The binding site on this DUF5610 domain-containing protein, from an unclassified member of the Chlamydiota, poses a problem of mixed chemistry. Its helices present leucine, valine and methionine side chains close beside acidic, basic and amide groups. A binder has to cover the greasy parts without stripping water from polar groups that it cannot offer a new partner.

The target sequence, which may be one domain of the full protein, is: MTDGVRGSGPIHPDDKKMYEQEYKQGANLFQKALRQYQKSDNTFQQAEFKDVMHRALGVMNDSAQGLIRKDLEAKNQQIQKDFDTFQQFPEDPDTIKQLNKDLDDARHSLGG

The starting binder, a nanobody, is: EVQLVESGGGLVQAGGSLRLSCVASGITLSDNFLAWYRQPPGNERDWVATIHGTITLYADSVKGRFTVSRDNAKNTLYLQMNSLEPEDTATYYCWDFDERIWGQGTLVTVSS

Computed backbone of the complex, before any changes:
């Protein structure tokens, strides 16, 4: 019996560790992409980095649901709201500062 | 059917190098959120590296020694492992965050 086909079952202690690591990976990728966005003047690269941020938040959402953590879901909702604001006003340093704070808060809530 | 198949493991002396491959079938890896994990003998599975787009993340224990990459034409994820240490001994698994599957893994044994 192969574990690879059956890795998406109900929550398990090993699955909890995996979801927690995924949540951290998502938050870290989001912030790394945001930093690369800030350094880039190339609109094609900037669009790619926004896509990474979008996908990273998706991973965080899936992970929070897998952990059955409503507090993390609420953190992710705040990140989504502030990500929407950032996308409307990407040159405003306050939108970037708020996103970084949101991501740091999310990581602290997870336990890290 | 979606499958991930890891290969490239083997016995190597400390200081050596190996390149692991993960070939996917049933899915296209190019846009997926992908990672390498490893499970040392008698221990829990642990995260190694993550890639999405051009953005990569690494566990602190492998930073500067391991490189994750993707060849979209071959639908293959790679892990280049340099300066191997005995603590890198583990079964290595690739992981697709969207499909939540992994294969049977490939064993890496690093002798001192």

Residues are numbered sequentially along each chain, with no antibody numbering scheme. All structures here are models, and every effect on binding is a computed estimate that has not been tested by experiment.

At the start, the binder's CDR1 and CDR2 loops cover a hydrophobic patch around the target's L29, V52 and V59. CDR3 gathers near the target's E22, and framework residues reach its K17, M18 and Q25. Each mutant carries one swap in the binder and is compared with the best design so far.

## Mutant 1: T50M

T50M is predicted to bind more weakly than the starting design. The binder's T50, in CDR2, only grazes the target's Q25 and L29. Methionine is longer and could in principle fill that gap, but the mutant cannot be placed on the target with confidence, so there are no new contacts to read. The space may be too tight or too polar for it. The threonine stays.

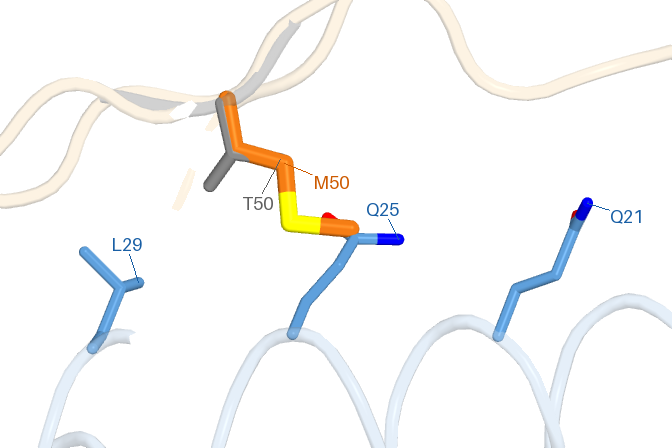
T50M is overlaid on the earlier design's pose near the target's Q21, Q25 and L29, with the old side chain in gray, the new one in orange and target residues in blue. The close-ups each come from a single predicted structure, whose polar contacts are dashed; the description keeps to bonds found in a majority of the models.

## Mutant 2: I55W

With I55W, predicted binding is much weaker, and the swap is dropped. The binder's I55, also in CDR2, nestles among the target's L29, K32, F49 and V52. With tryptophan there, modeling finds no convincing arrangement of the complex. A reasonable inference is that isoleucine already fills this hollow, and a large, rigid double ring cannot enter without pushing the partners apart.

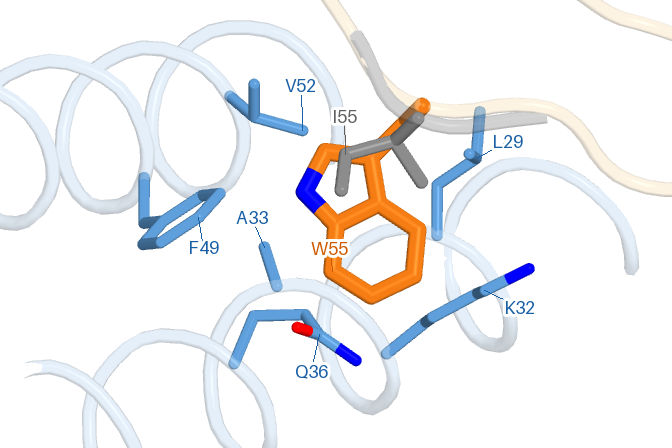
I55W is superimposed on the earlier design's pose among the target's L29, K32, A33, Q36, F49 and V52.

## Mutant 3: F97Y

F97Y comes out behind in the prediction and is not kept. In CDR3, the binder's F97 lies against the target's E22 and V59. Tyrosine holds on to V59 but loses E22, and the whole binder shifts. Its W47, T50 and I55 pick up new contacts, but D31 gives up a backbone hydrogen bond to the target's R55, and I55 leaves the target's L29. The added hydroxyl may make the ring too long for its original seat.

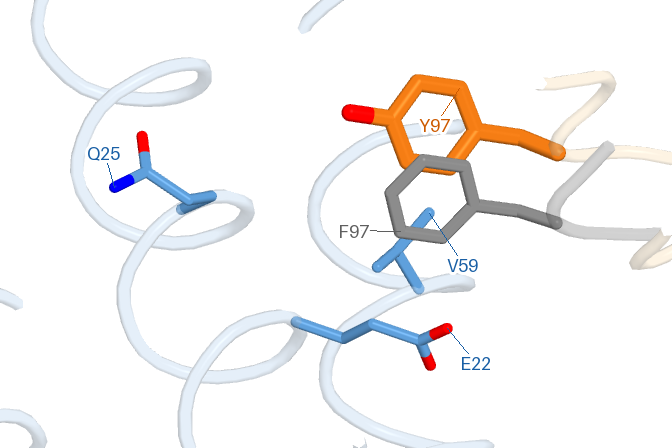
F97Y is shown with the target's E22, Q25 and V59.

## Mutant 4: F33I

F33I is expected to hurt binding. The binder's F33, in CDR1, spreads over the target's L29, A56 and V59. Isoleucine instead touches L29 and K32, with the binder in a different pose. Both side chains are hydrophobic, so shape is the likely issue: a compact, branched group may not span the surface that a flat ring covers. Phenylalanine remains.

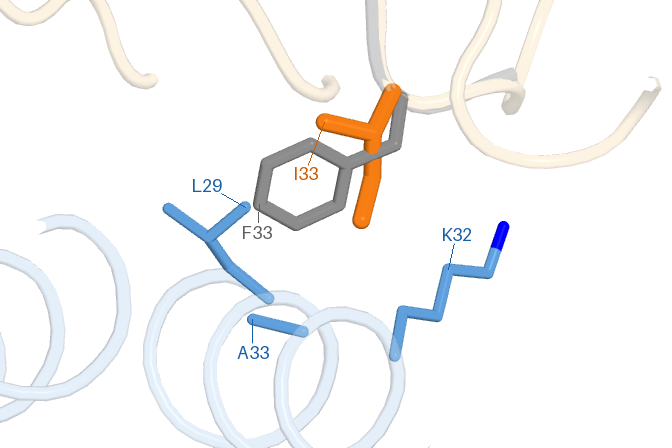
F33I is shown beside the target's L29, K32 and A33, with the old binder laid onto the new pose.

## Mutant 5: L57M

L57M is predicted to bind far more weakly and is set aside. The binder's L57, in CDR2, rests along the target's Q25, N28 and L29, a stretch of helix that is largely polar. Methionine looks like a conservative replacement, yet it yields no reliable model of the complex. Its extra length may fit poorly, and it offers the nearby amides little in return, though no contacts are available to confirm this.

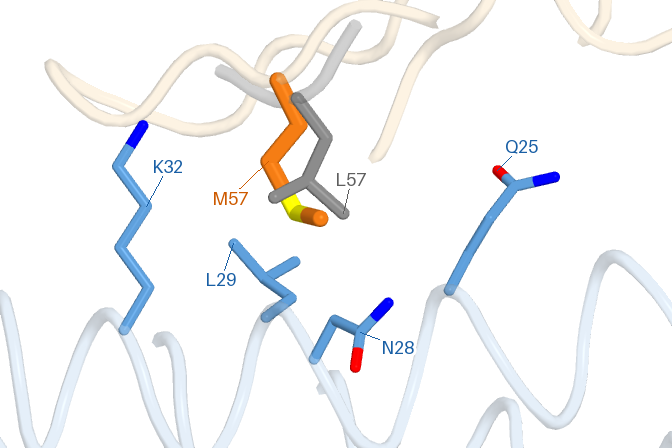
L57M is shown near the target's Q25, N28, L29 and K32.

## Mutant 6: L57H

L57H also falls far behind in the prediction, so leucine stays for now. Histidine can form hydrogen bonds, which might suit the target's Q25 and N28, but again the binder's placement is uncertain. The ring may be too bulky here, and being mostly neutral it would offer little attraction to the target's nearby K32. Polarity alone does not seem to be enough.

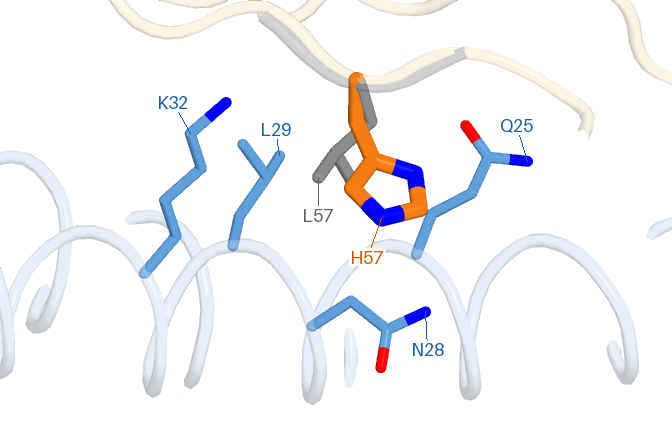
L57H is overlaid on the earlier design's pose beside the target's Q25, N28, L29 and K32.

## Mutant 7: F97H

F97H is predicted to bind much more tightly and becomes the best design so far. Histidine preserves phenylalanine's contacts with the target's E22 and V59, reaches D62 as well, and hydrogen bonds to both acidic residues. Meanwhile the binder's R100 switches its salt bridge from the target's E22 to D62, and the binder's F33 loses touch with the target's A56.

The likely lesson is that this spot suits a ring that can both rest on valine and satisfy the neighboring carboxylates. Tyrosine is polar too, but its hydroxyl projects from the far end of a larger ring, whereas histidine carries its nitrogens within a small one.

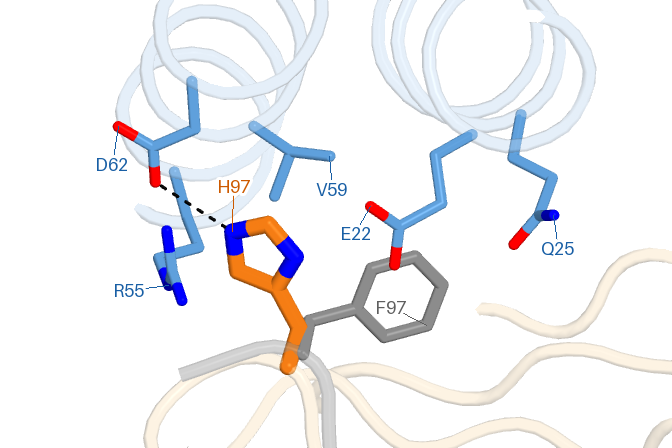
F97H is shown among the target's E22, Q25, R55, V59 and D62.

## Mutant 8: T56S

T56S leaves predicted binding about the same and is not adopted. The binder's T56, in CDR2, makes a backbone hydrogen bond with the target's K32, and serine makes it too. That bond does not depend on threonine's methyl group, which probably explains the indifference. A distant contact between the binder's E44 and the target's K17 disappears at no evident cost.

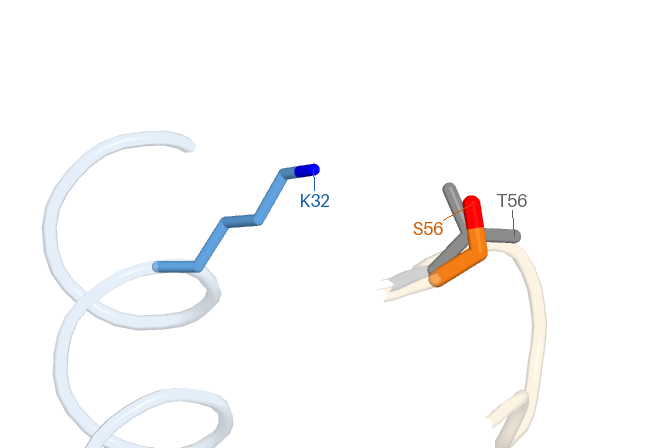
T56S is shown next to the target's K32.

## Mutant 9: H52D

H52D comes out ahead in the prediction and is carried forward alongside F97H. The binder's H52, in CDR2, leans against the target's L29, V52 and R55. Aspartate stays in touch with L29 and forms a salt bridge with R55. Elsewhere, the binder's F33 gains contact with the target's E22 and Q25, and its R45 makes a backbone hydrogen bond to the target's K17. Pairing with arginine plausibly helps, but so may simply removing the histidine ring and letting neighbors settle.

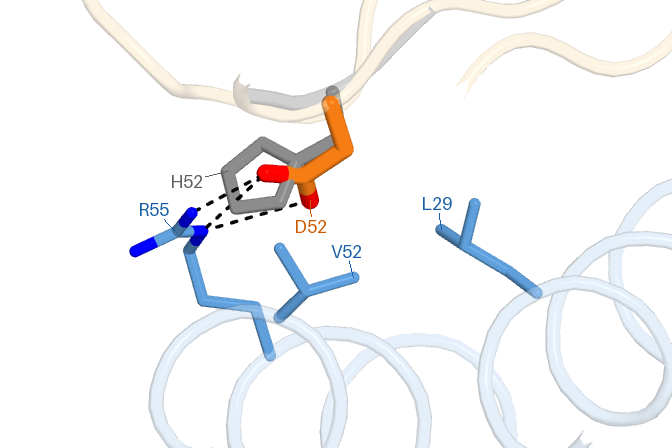
H52D is shown with the target's L29, V52 and R55.

## Mutant 10: W95I

Predicted binding is far weaker with W95I, and the tryptophan is retained. The binder's W95, in CDR3, does double duty, lying on the target's M18 and hydrogen bonding to its E22. Isoleucine does neither and touches the target's I11 instead. The pose shifts, the binder's H97 loses its hydrogen bond to the target's D62, and the binder's W102 comes away from M18. Tryptophan's broad ring and NH donor appear to hold this end of the interface in register.

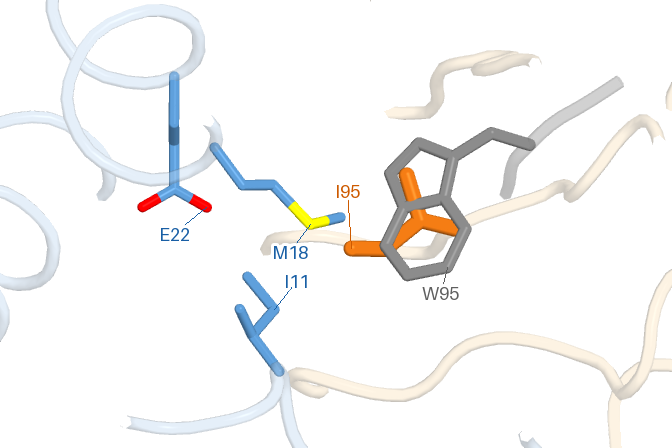
W95I is shown near the target's I11, M18 and E22.

## Mutant 11: L57D

With L57D, predicted binding is stronger, and the swap joins F97H and H52D in the best design so far. Where leucine only lay against the target's Q25, N28 and L29, aspartate hydrogen bonds to N28 and forms a salt bridge with K32. The binder's T50 now meets the target's L29 while its D52 leaves that residue, and its F33 trades the target's E22 for G26.

Methionine and histidine both fared badly in the predictions here. Aspartate probably differs by being short and negatively charged, a good match for an amide and a lysine.

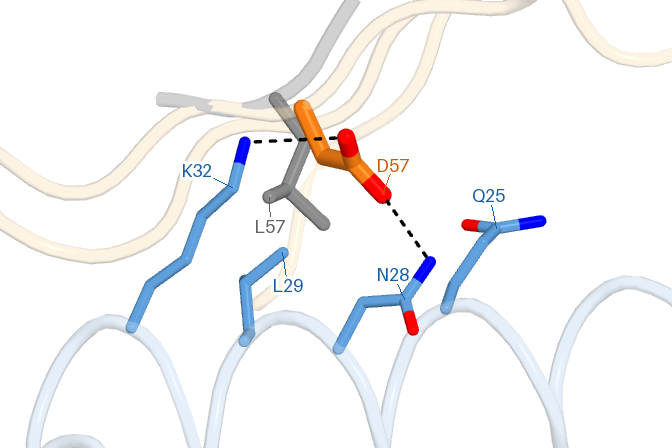
L57D is shown with the target's Q25, N28, L29 and K32.

## Mutant 12: D52L

D52L makes no appreciable difference in the prediction, so aspartate stays. The binder's D52 touches the target's V52 and pairs with R55. Leucine gives up the salt bridge but fits against L29, V52, R55 and A56, while the binder's F33 and T50 lose their respective contacts with the target's G26 and L29. Hydrophobic contact seems to compensate for the lost charge pair. This refines the reading of H52D: the salt bridge is one workable option at this position, and it is not essential.

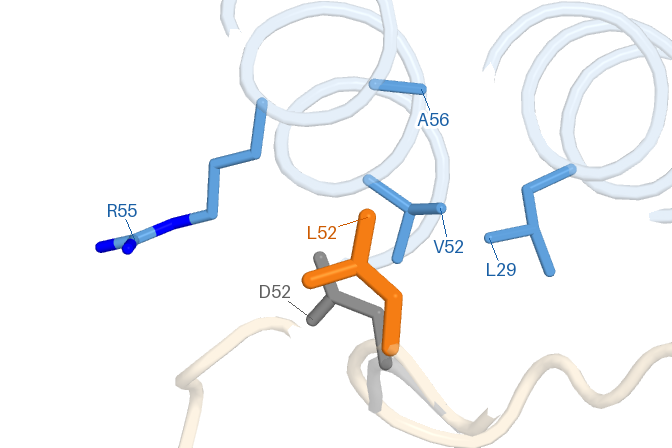
D52L is shown among the target's L29, V52, R55 and A56.

## Mutant 13: T54S

T54S comes out roughly level in the prediction and is not carried forward. The binder's T54, in CDR2, just brushes the target's F49. Serine forms backbone and side-chain hydrogen bonds with the target's E48. These bring no clear benefit, perhaps because bonds at the edge of an interface mostly replace ones already made with water.

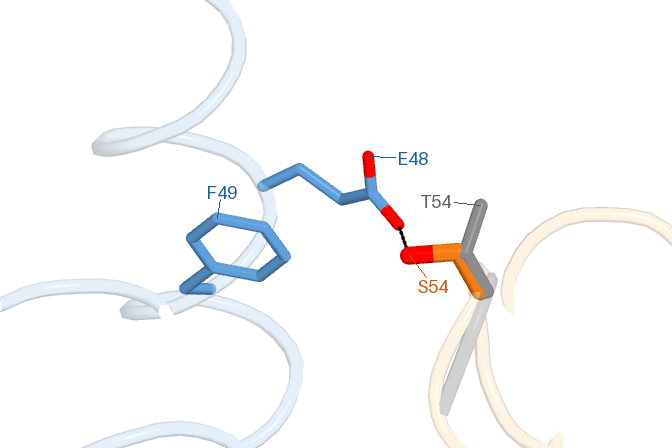
T54S is shown beside the target's E48 and F49.

## Mutant 14: T56S

Tried again now that the binder has aspartates at 52 and 57, T56S is expected neither to help nor to hurt. The backbone hydrogen bond to the target's K32 persists. The binder's E44 and T50 gain contacts with the target's K17 and Q25, respectively, without moving the outcome. Threonine is kept, though either small hydroxyl side chain seems acceptable.

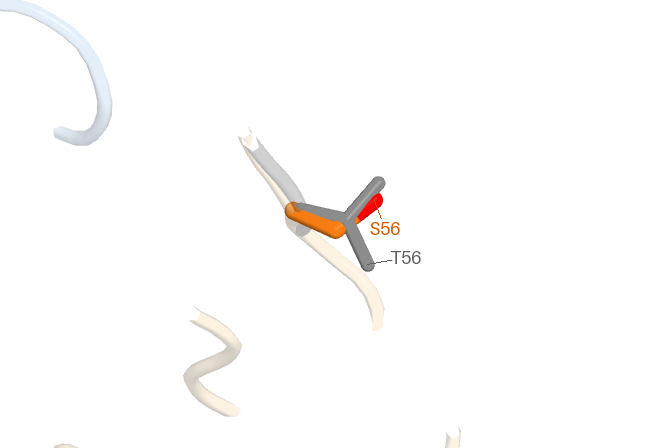
T56S is shown with no target residue close enough to be drawn.

## Mutant 15: F33E

F33E is expected to hurt binding severely and is discarded. By now the binder's F33 covers the target's Q25, G26, L29 and V59. With glutamate, the model settles on no dependable binding position. The swap removes the ring and would probably press a charge against a mostly nonpolar surface. Unlike the binder's aspartates at 52 and 57, this acid has no positive partner among the residues it would cover.

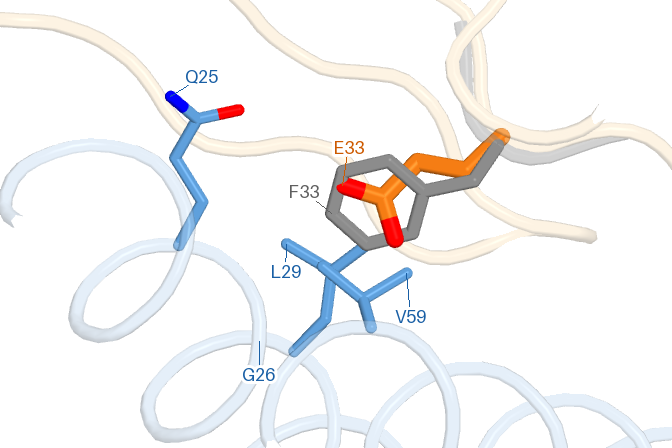
F33E is superimposed on the earlier design's pose near the target's Q25, G26, L29 and V59.

## Mutant 16: F33L

F33L is predicted to bind more weakly, so phenylalanine stays. Leucine keeps the target's L29 and V59 but does not reach Q25 or G26. The binder's W47 loses a hydrogen bond to the target's Q25, and its H97 fits less closely against the target's E22 and D62, although its R100 regains a salt bridge with E22. Taken with isoleucine and glutamate, this suggests that the position needs both hydrophobicity and the breadth of a ring.

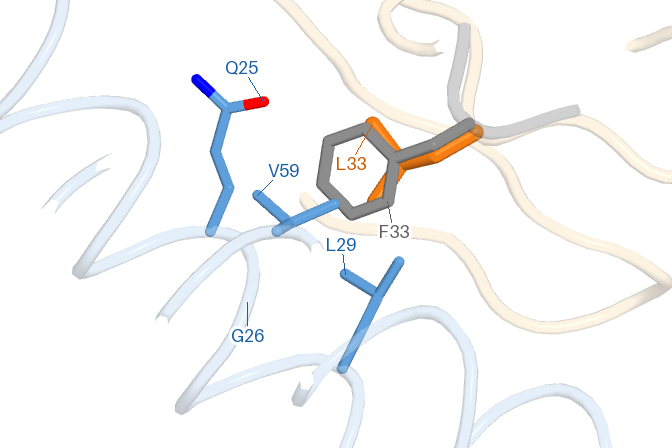
F33L is shown with the target's Q25, G26, L29 and V59.

## The final design

The best design overall carries H52D, L57D and F97H. It is predicted to bind much more tightly than the starting nanobody, and its interface is modeled with confidence.

Its sequence is: EVQLVESGGGLVQAGGSLRLSCVASGITLSDNFLAWYRQPPGNERDWVATIDGTITDYADSVKGRFTVSRDNAKNTLYLQMNSLEPEDTATYYCWDHDERIWGQGTLVTVSS

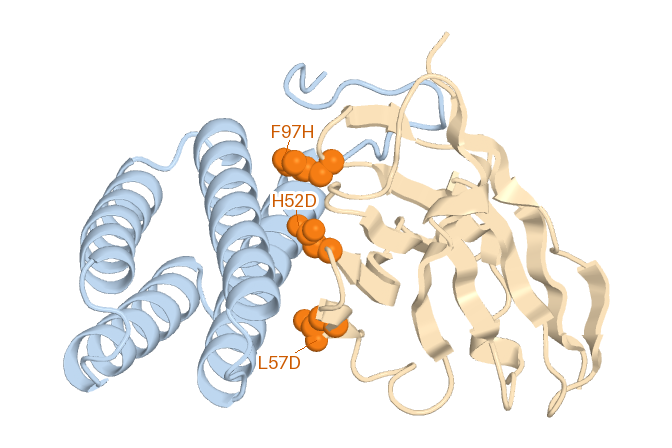
The final complex is shown with the target in pale blue, the binder in pale orange and the side chains that differ from the start as orange spheres.

## What this target wants

The predictions favor a binder with well-fitted hydrophobic anchors. These are a phenylalanine at 33 across the target's L29 and V59, an isoleucine at 55 in the hollow by its F49 and V52, and a tryptophan at 95 that covers its M18 and hydrogen bonds to its E22.

Around those anchors, they favor compact polar side chains with specific partners. Histidine at 97, between the target's E22 and D62, gives the largest predicted gain, and aspartate at 57 suits the target's N28 and K32. Position 52 can take either aspartate, which pairs with the target's R55, or leucine, which extends the hydrophobic contact. Threonine and serine serve about equally at 54 and 56.

The predictions argue against added bulk at 50 and 55, methionine or histidine at 57, tyrosine at 97, aliphatic replacements for the rings at 33 and 95, and an acid at 33. On this surface, they favor negative charge where a target lysine or arginine is there to meet it.